A histidine on a strand, bordered by hydrophobic side chains and a loop, marks the binding site on this target, a PTS EIIA type-2 domain-containing protein from Mammaliicoccus. All structures here are modelled, and effects on binding are predicted from them, not measured.

Target sequence: MNESLFYEINTTNAMYQDVIEEIGSQLKKNQYIQSESVFIEEVHEREHHGNIEIFPEVILPHIQSENILKTKIFLIKSETNIINWHDQSLKLIILLNLKPQEDQAVLQDIKAFMRNLADEDFVESLI

Starting 65-residue minibinder: SPVDWPKFYKEMDAVLDKGIERLIERGKAGYINALVVDYYLLAFEVQIGEKSAEDAVAELRKIAQ

Co-folded model of the target and the binder:
Amino acid sequence: MNESLFYEINTTNAMYQDVIEEIGSQLKKNQYIQSESVFIEEVHEREHHGNIEIFPEVILPHIQSENILKTKIFLIKSETNIINWHDQSLKLIILLNLKPQEDQAVLQDIKAFMRNLADEDFVESLI
Amino acid sequence: SPVDWPKFYKEMDAVLDKGIERLIERGKAGYINALVVDYYLLAFEVQIGEKSAEDAVAELRKIAQ
């Protein structure tokens, strides 16, 4: 699992902001990011810059910065409920954290995963 | 040469929004997901330095026609 690009996270939180704060705390504790507050700001900044909804009830926030210590794709789901994001309900958050200057093999794996998101059956299998 | 990310995403979002509108008008809403994935792949290629911001916007515009 530690060598895996993908990390599944189940949360008991029902509100998006609480989920992102929980994730930031976990990532800081595990030394995947340098700063919790910078992480939260970067997630919100990405939301502000453009569309992150890639499929109904599924978002793909992606971050690349010096704050990212290890490249990961987090598959974040609520254990009991849908996560509430503004006026919408989410079933899955796909968080892509990319460290600067990542290996080409890892970048190709990320691209392959992203291409698979065009397949509705594949996205549903992640939920 | 750093990318002007706010300008880039503003342009990409405008192209995507127009492309989605065209798909809906043409009765092709089933292709919206694929267009959104193209948007993300192009943005990713800019992030990792494989494509210029200008080329990504131009390519998405062609796809979204």
């Amino acid at each position: 699992m530690n060598e895996s690009l993908f990390y599944e996270i189940n949360t008991t939180n029902a509100m998006y902001q609480d989920v992102i704060e929980e994730i930031g705390s976990q990532l800081k504790k595990n030394q995947y990011i340098q700063s919790e507050s910078v992480f939260i700001e970067e997630v919100h900044e990405r939301e502000h810059h453009g569309n992150i909804e890639i499929f109904p009830e599924v978002i793909l926030p992606h971050i690349q910065s010096e704050n990212i210590l290890k490249t990961k794709i987090f598959l974040i789901k609520s254990e009991t409920n849908i996560i509430n994001w503004h006026d919408q309900s989410l079933k899955l958050i796909i968080l892509l954290n990319l460290k600067p200057q990542e290996d080409q093999a890892v970048l190709q794996d990320i691209k392959a995963f992203m291409r698979n998101l065009a397949d509705e059956d594949f996205v549903e299998s992640l939920i | 040469s750093p990318v002007d990310w706010p300008k880039f995403y503003k342009e990409m979002d405008a192209v995507l929004d127009k492309g989605i509108e065209r798909l809906i008008e043409r009765g092709k809403a089933g292709y919206i997901n694929a267009l959104v994935v193209d948007y993300y792949l192009l943005a990713f290629e800019v992030q990792i330095g494989e494509k210029s911001a200008e080329d990504a916007v131009a390519e998405l515009r062609k796809i979204a026609q």

The binder's second helix makes most of the contacts: its Tyr40 and Gln47 meet that histidine, the target's His62, while its Val37, Leu41 and Phe44 cover largely nonpolar surface nearby. The first helix rests against the target's Arg46, His49 and Gly50. Each trial mutates the current lead, initially this starting binder, and is compared with it.

What do Phe44Tyr and Glu50Arg do?

Prediction: The design ranks far lower, with no reliable docking. Binder Phe44 sits among the target's Leu96, Leu98, Ile110 and Met114, where a hydroxyl may be hard to bury. Binder Glu50 pairs with target Lys111, which arginine could repel.

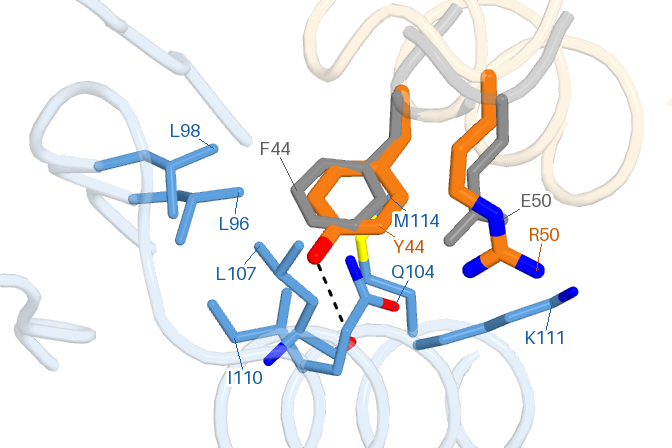
Phe44Tyr and Glu50Arg near target Leu96, Leu98 and Lys111, with old side chains gray, new ones orange and target residues blue. Only one of the repeated predictions is pictured each time, with dashes for its possible hydrogen bonds; some don't hold up in repeat predictions, and the text doesn't count them.

How do Tyr9Leu and Leu16Pro fare?

Prediction: Predicted affinity decreases. Leucine keeps the tyrosine's contact with target His49 but loses Arg46. Binder Leu16 only grazes target Asn51, so any cost of proline probably comes from disturbing the helix.

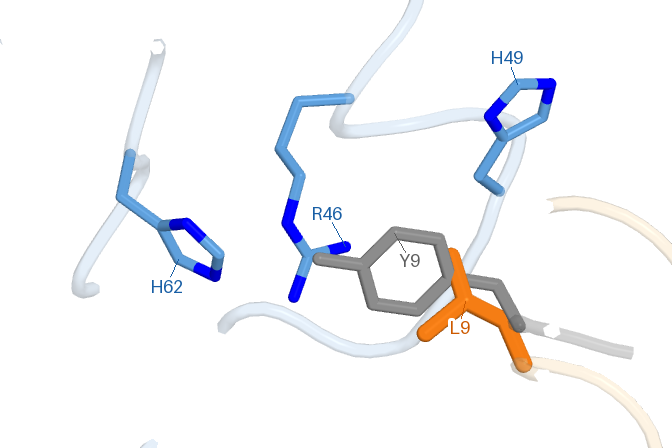
Tyr9Leu beside target Arg46, His49 and His62.

What if Tyr9Asn accompanies Ile48Phe?

Prediction: The pair is computed to be unfavorable. Phenylalanine extends from target Leu107 to Gln64 and Leu98, but asparagine gives up target Arg46. Losing the ring at binder position 9 may outweigh the added packing.

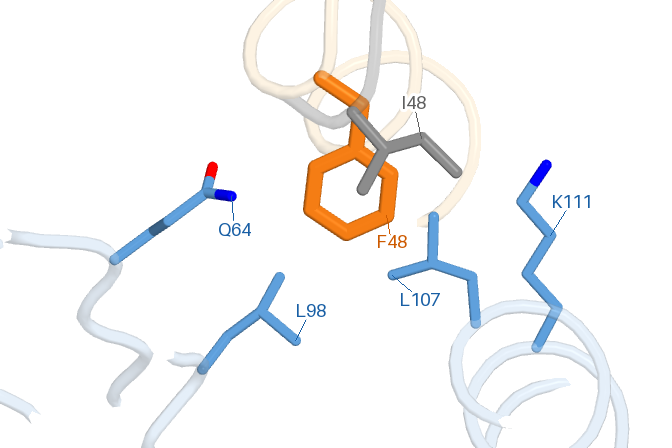
Ile48Phe with target Gln64, Leu98 and Leu107.

What follows from Leu41Glu and Phe44Gln?

Prediction: Predicted affinity decreases sharply, and the binder's placement becomes uncertain. Both original side chains lie against target Lys111 and Met114. Polar replacements presumably suit this patch poorly, despite the positive charges nearby.

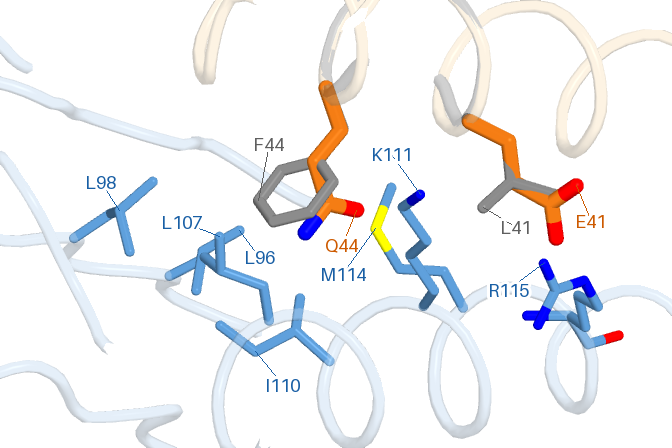
Leu41Glu and Phe44Gln, overlaid on the earlier pose, near target Lys111, Met114 and Arg115.

Do Asn33Leu and Val36Leu change anything?

Prediction: The ranking is about the same. Binder Leu33 trades hydrogen bonds to the backbone of target Leu117 and Ala118 for wider packing, perhaps an even exchange. Binder position 36 still touches target Ile54. Neither mutation is kept.

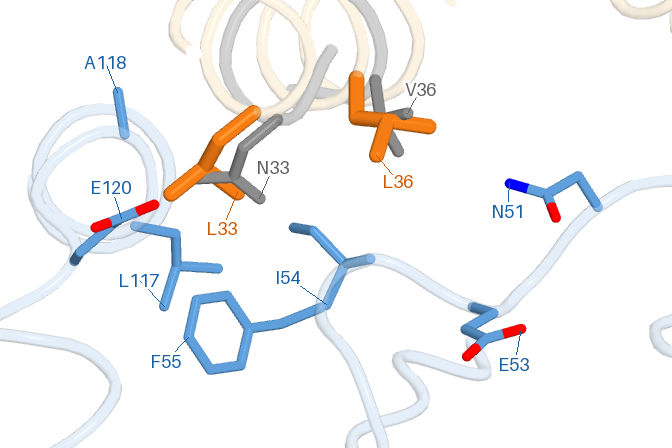
Asn33Leu and Val36Leu beside target Ile54, Phe55, Leu117 and Ala118.

What about Asp13Glu with Phe44Gln?

Prediction: This variant ranks much lower and has no dependable pose. Asp13Glu only lengthens an acid beside target Gly50, so removing the ring from the hydrophobic pocket seems the likelier cause, though it is not tested alone.

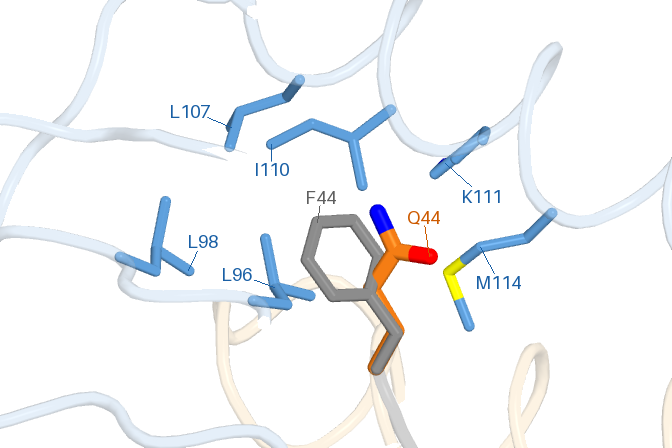
Phe44Gln, overlaid on the earlier pose, among target Leu96, Leu98, Ile110 and Met114.

How does the site respond to Val37Tyr and Ile48Tyr?

Prediction: They are computed to be strongly unfavorable, leaving no convincing complex. Binder Val37 fits against target Leu117 and Ala118, and binder Ile48 against target Leu107. Tyrosine may be too bulky at one or both positions.

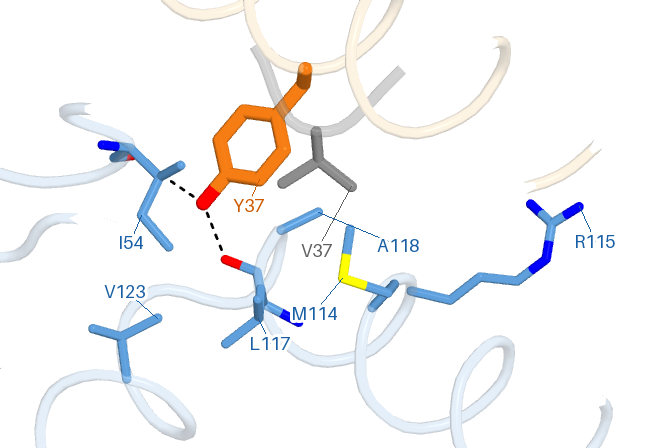
Val37Tyr near target Ile54, Leu117 and Ala118.

What comes of Asp13Tyr and Tyr40Phe?

Prediction: Predicted affinity increases greatly, and this becomes the current lead. Binder Phe40 loses the hydroxyl's hydrogen bonds to the target backbone from Asn51 to Glu53, yet nestles against Ile52, Glu53, Ile54, Leu60 and His62. Binder Tyr13 touches target Asn51, whose backbone gains a hydrogen bond with binder Tyr39. The lost bonds may not have repaid the cost of burying the hydroxyl, but the two mutations' effects cannot be separated.

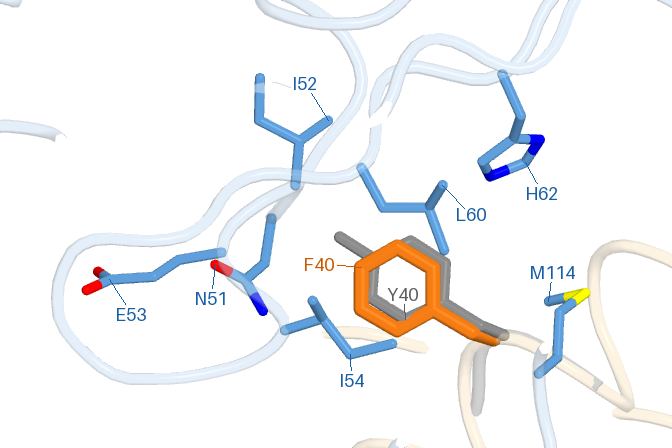
Tyr40Phe among target Ile52, Glu53, Ile54, Leu60 and His62.

Where do Asn33Val and Gln47Tyr leave the design?

Prediction: It ranks far lower. Valine adds contact with target Ala118, and tyrosine reaches target Ile63 and the Gln64 backbone. However, binder Val37 and Phe40 lose target Ile54 and His62 respectively, suggesting that the helix sits less snugly.

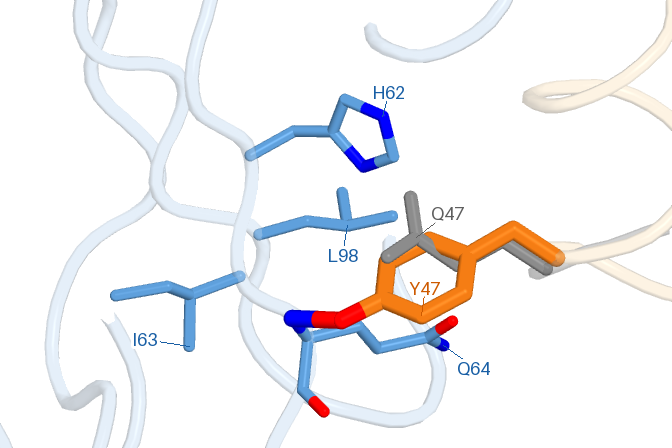
Gln47Tyr beside target His62, Ile63 and Gln64.

What happens with Pro6Tyr and Val37Tyr?

Prediction: Predicted affinity decreases steeply, and no trustworthy pose emerges. Binder Pro6 had touched target His49, and binder Val37 target Ile54, Leu117 and Ala118. Both variants with Val37Tyr behave alike, which points to crowding there.

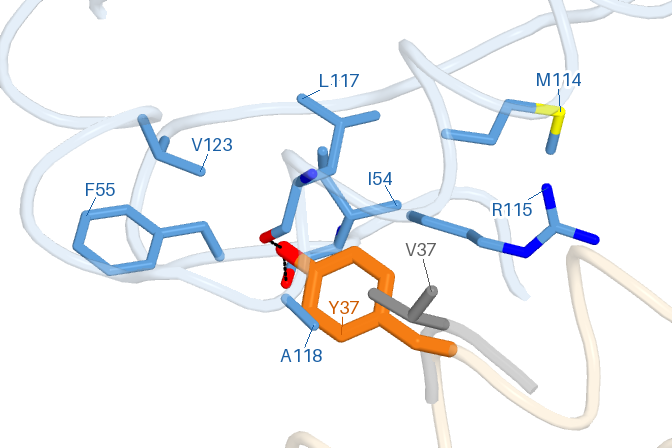
Val37Tyr with target Ile54, Phe55, Leu117 and Ala118.

How do Leu41Ile and Glu45His compare with the current lead?

Prediction: The variant ranks much lower. Isoleucine keeps target Met114 and Arg115 but loses Lys111. Histidine touches that lysine, which glutamate only brushed in the current lead, but lacks its negative charge. Shape or charge could be responsible.

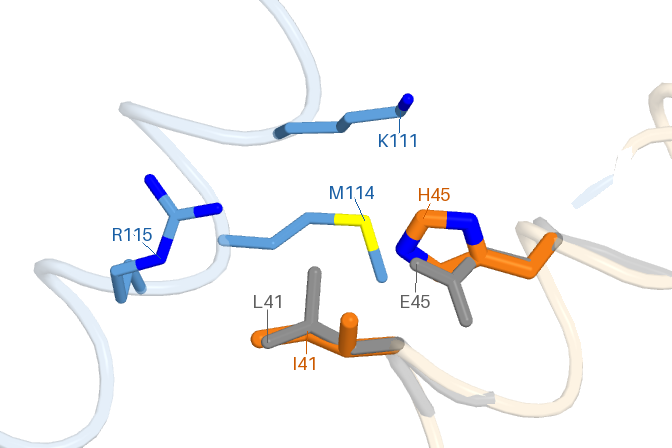
Leu41Ile and Glu45His facing target Lys111, Met114 and Arg115.

What is the effect of Val36Ile and Val37Met?

Prediction: The combination is computed to be highly unfavorable. Both positions still touch target Ile54, and methionine adds Met114, while binder Phe40 loses target Glu53. The extra bulk may prop the surfaces apart.

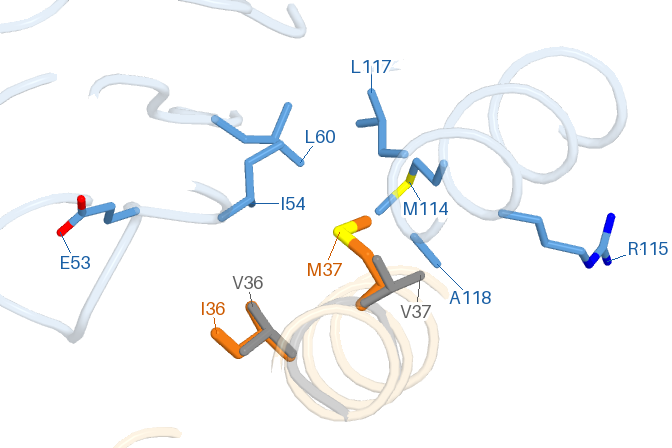
Val36Ile and Val37Met near target Ile54, Met114 and Leu117.

And Tyr13Leu with Leu41Trp?

Prediction: Predicted affinity decreases greatly. Binder Leu13 contacts target Gly50 as well as Asn51, but tryptophan loses target Met114, retaining Lys111 and Arg115. The large ring may not fit where leucine did.

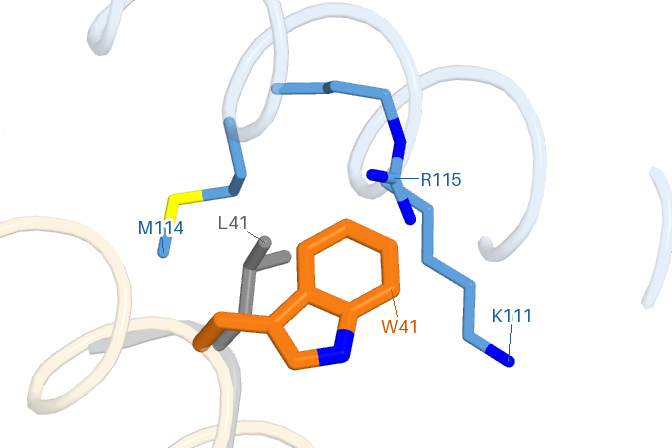
Leu41Trp beside target Lys111, Met114 and Arg115.

What do Asn33Leu and Phe40Gln bring?

Prediction: Predicted affinity is essentially unchanged, and the current lead stays. Glutamine gives up target Ile52 and Glu53 but hydrogen-bonds to His62, while leucine adds target Ala118 and Glu120. These gains may offset the missing ring.

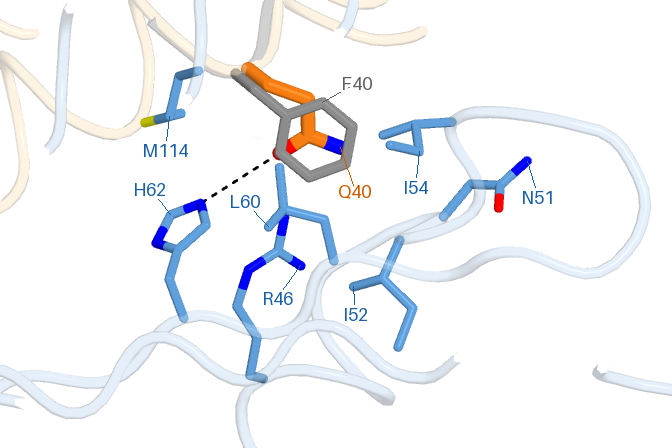
Phe40Gln among target Ile54, Leu60 and His62.

How does Tyr9Asn fare alongside Ile48Gln?

Prediction: The design ranks lower, despite new hydrogen bonds from asparagine to the target's His49 backbone and from glutamine to its Gln64. The tyrosine's packing against target Arg46 and His49 disappears, as does binder Phe40's contact with target His62, and these losses plausibly matter more.

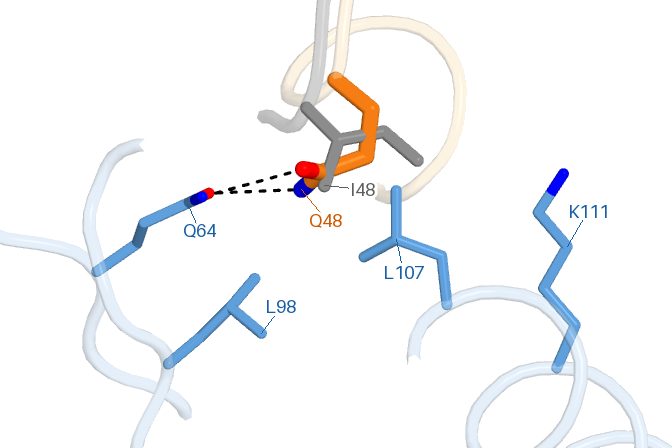
Ile48Gln near target Gln64 and Leu107.

What results from Tyr9Trp and Val37Met?

Prediction: They are computed to be very unfavorable. Tryptophan adds target His62 and methionine adds Met114, but binder Pro6, Phe40 and Gln47 lose target His49, Glu53 and Gln64 respectively. Bulk at binder position 37 is again a suspect.

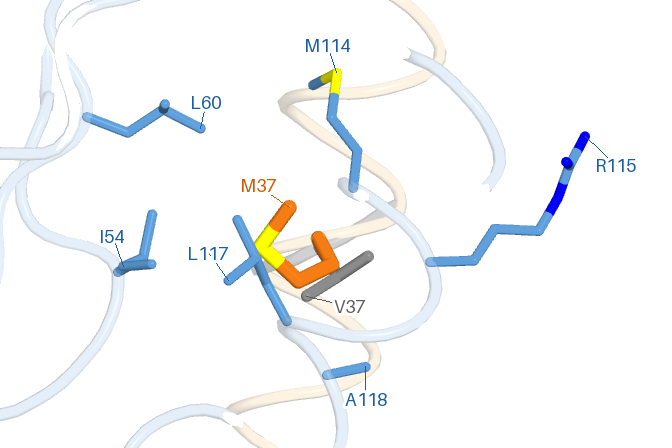
Val37Met among target Ile54, Met114, Leu117 and Ala118.

What about Pro6Phe and Tyr13Asp?

Prediction: The design ranks far higher and becomes the current lead. The restored binder Asp13 touches target Gly50 and hydrogen-bonds to the Asn51 backbone, while binder Tyr9 and Phe44 gain target Gly50 and Leu107 respectively. Binder Phe6 only skims target His48 and His49, so its own contacts explain little; replacing proline may let the first helix settle differently.

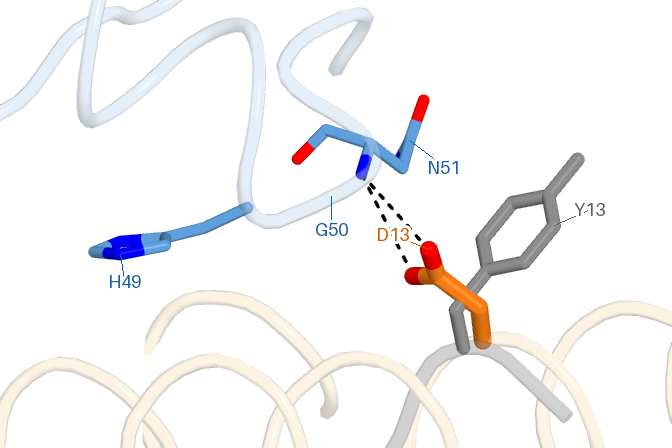
Tyr13Asp beside target His49, Gly50 and Asn51.

How do Asn33His and Gln47Leu affect the design?

Prediction: Predicted affinity decreases. Histidine gains hydrogen bonds to the backbone of target Ile54 and Leu117, but leucine cannot keep glutamine's bond to target His62. That loss, with reduced packing at binder Tyr9, Leu41 and Phe44, may account for the result.

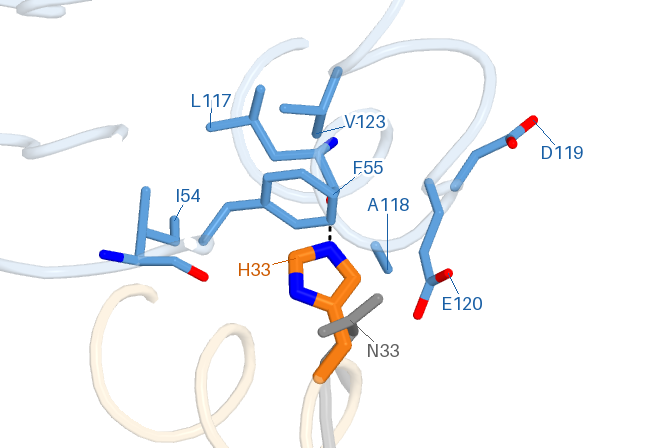
Asn33His near target Ile54, Phe55, Leu117 and Glu120.

The best design overall comes from the Pro6Phe and Tyr13Asp trial: SPVDWFKFYKEMDAVLDKGIERLIERGKAGYINALVVDYFLLAFEVQIGEKSAEDAVAELRKIAQ

It ranks far higher than the start, and its interface is modelled with confidence. Because position 13 has returned to aspartate, only Pro6Phe and Tyr40Phe distinguish it from the starting binder. Neither is tested alone.

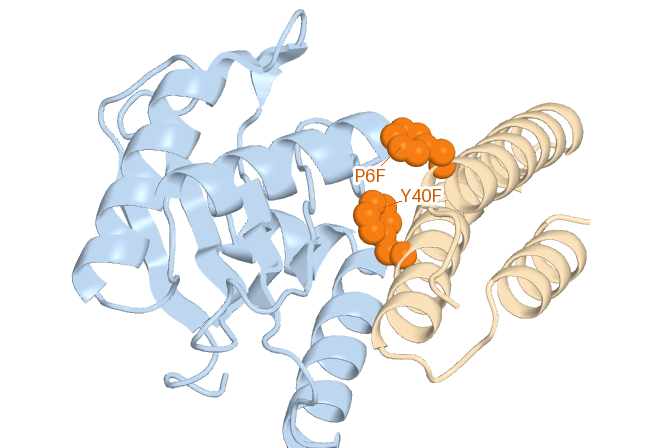
The final complex, with the target pale blue, the binder pale orange and the Pro6Phe and Tyr40Phe side chains as orange spheres.

Against this target, the predictions favor a closely fitted hydrophobic face on the binder's second helix. Its apparent anchors are a small Val37 against target Ile54, Leu117 and Ala118, Leu41 against target Met114, and Phe44 in the pocket around target Leu96, Leu98 and Ile110. Phenylalanine suits binder position 40, although glutamine is tolerated alongside Asn33Leu. Binder positions 33 and 36 accept leucine together.

Around that core, the favored design keeps aromatic Tyr9 against target Arg46 and His49, with phenylalanine at binder position 6. Its Asp13 and Tyr39 hydrogen-bond to the target's Asn51 backbone, its Gln47 bonds to target His62, and its Glu45 and Glu50 form salt bridges with target Lys111.

Allowing for mutations being tested in pairs, the predictions argue against larger side chains at binder position 37, added polarity at 44, changes of shape or charge at 41, and replacement of Tyr9 or Gln47. New contacts at a mutated position often accompany a lower rank when established contacts elsewhere are lost.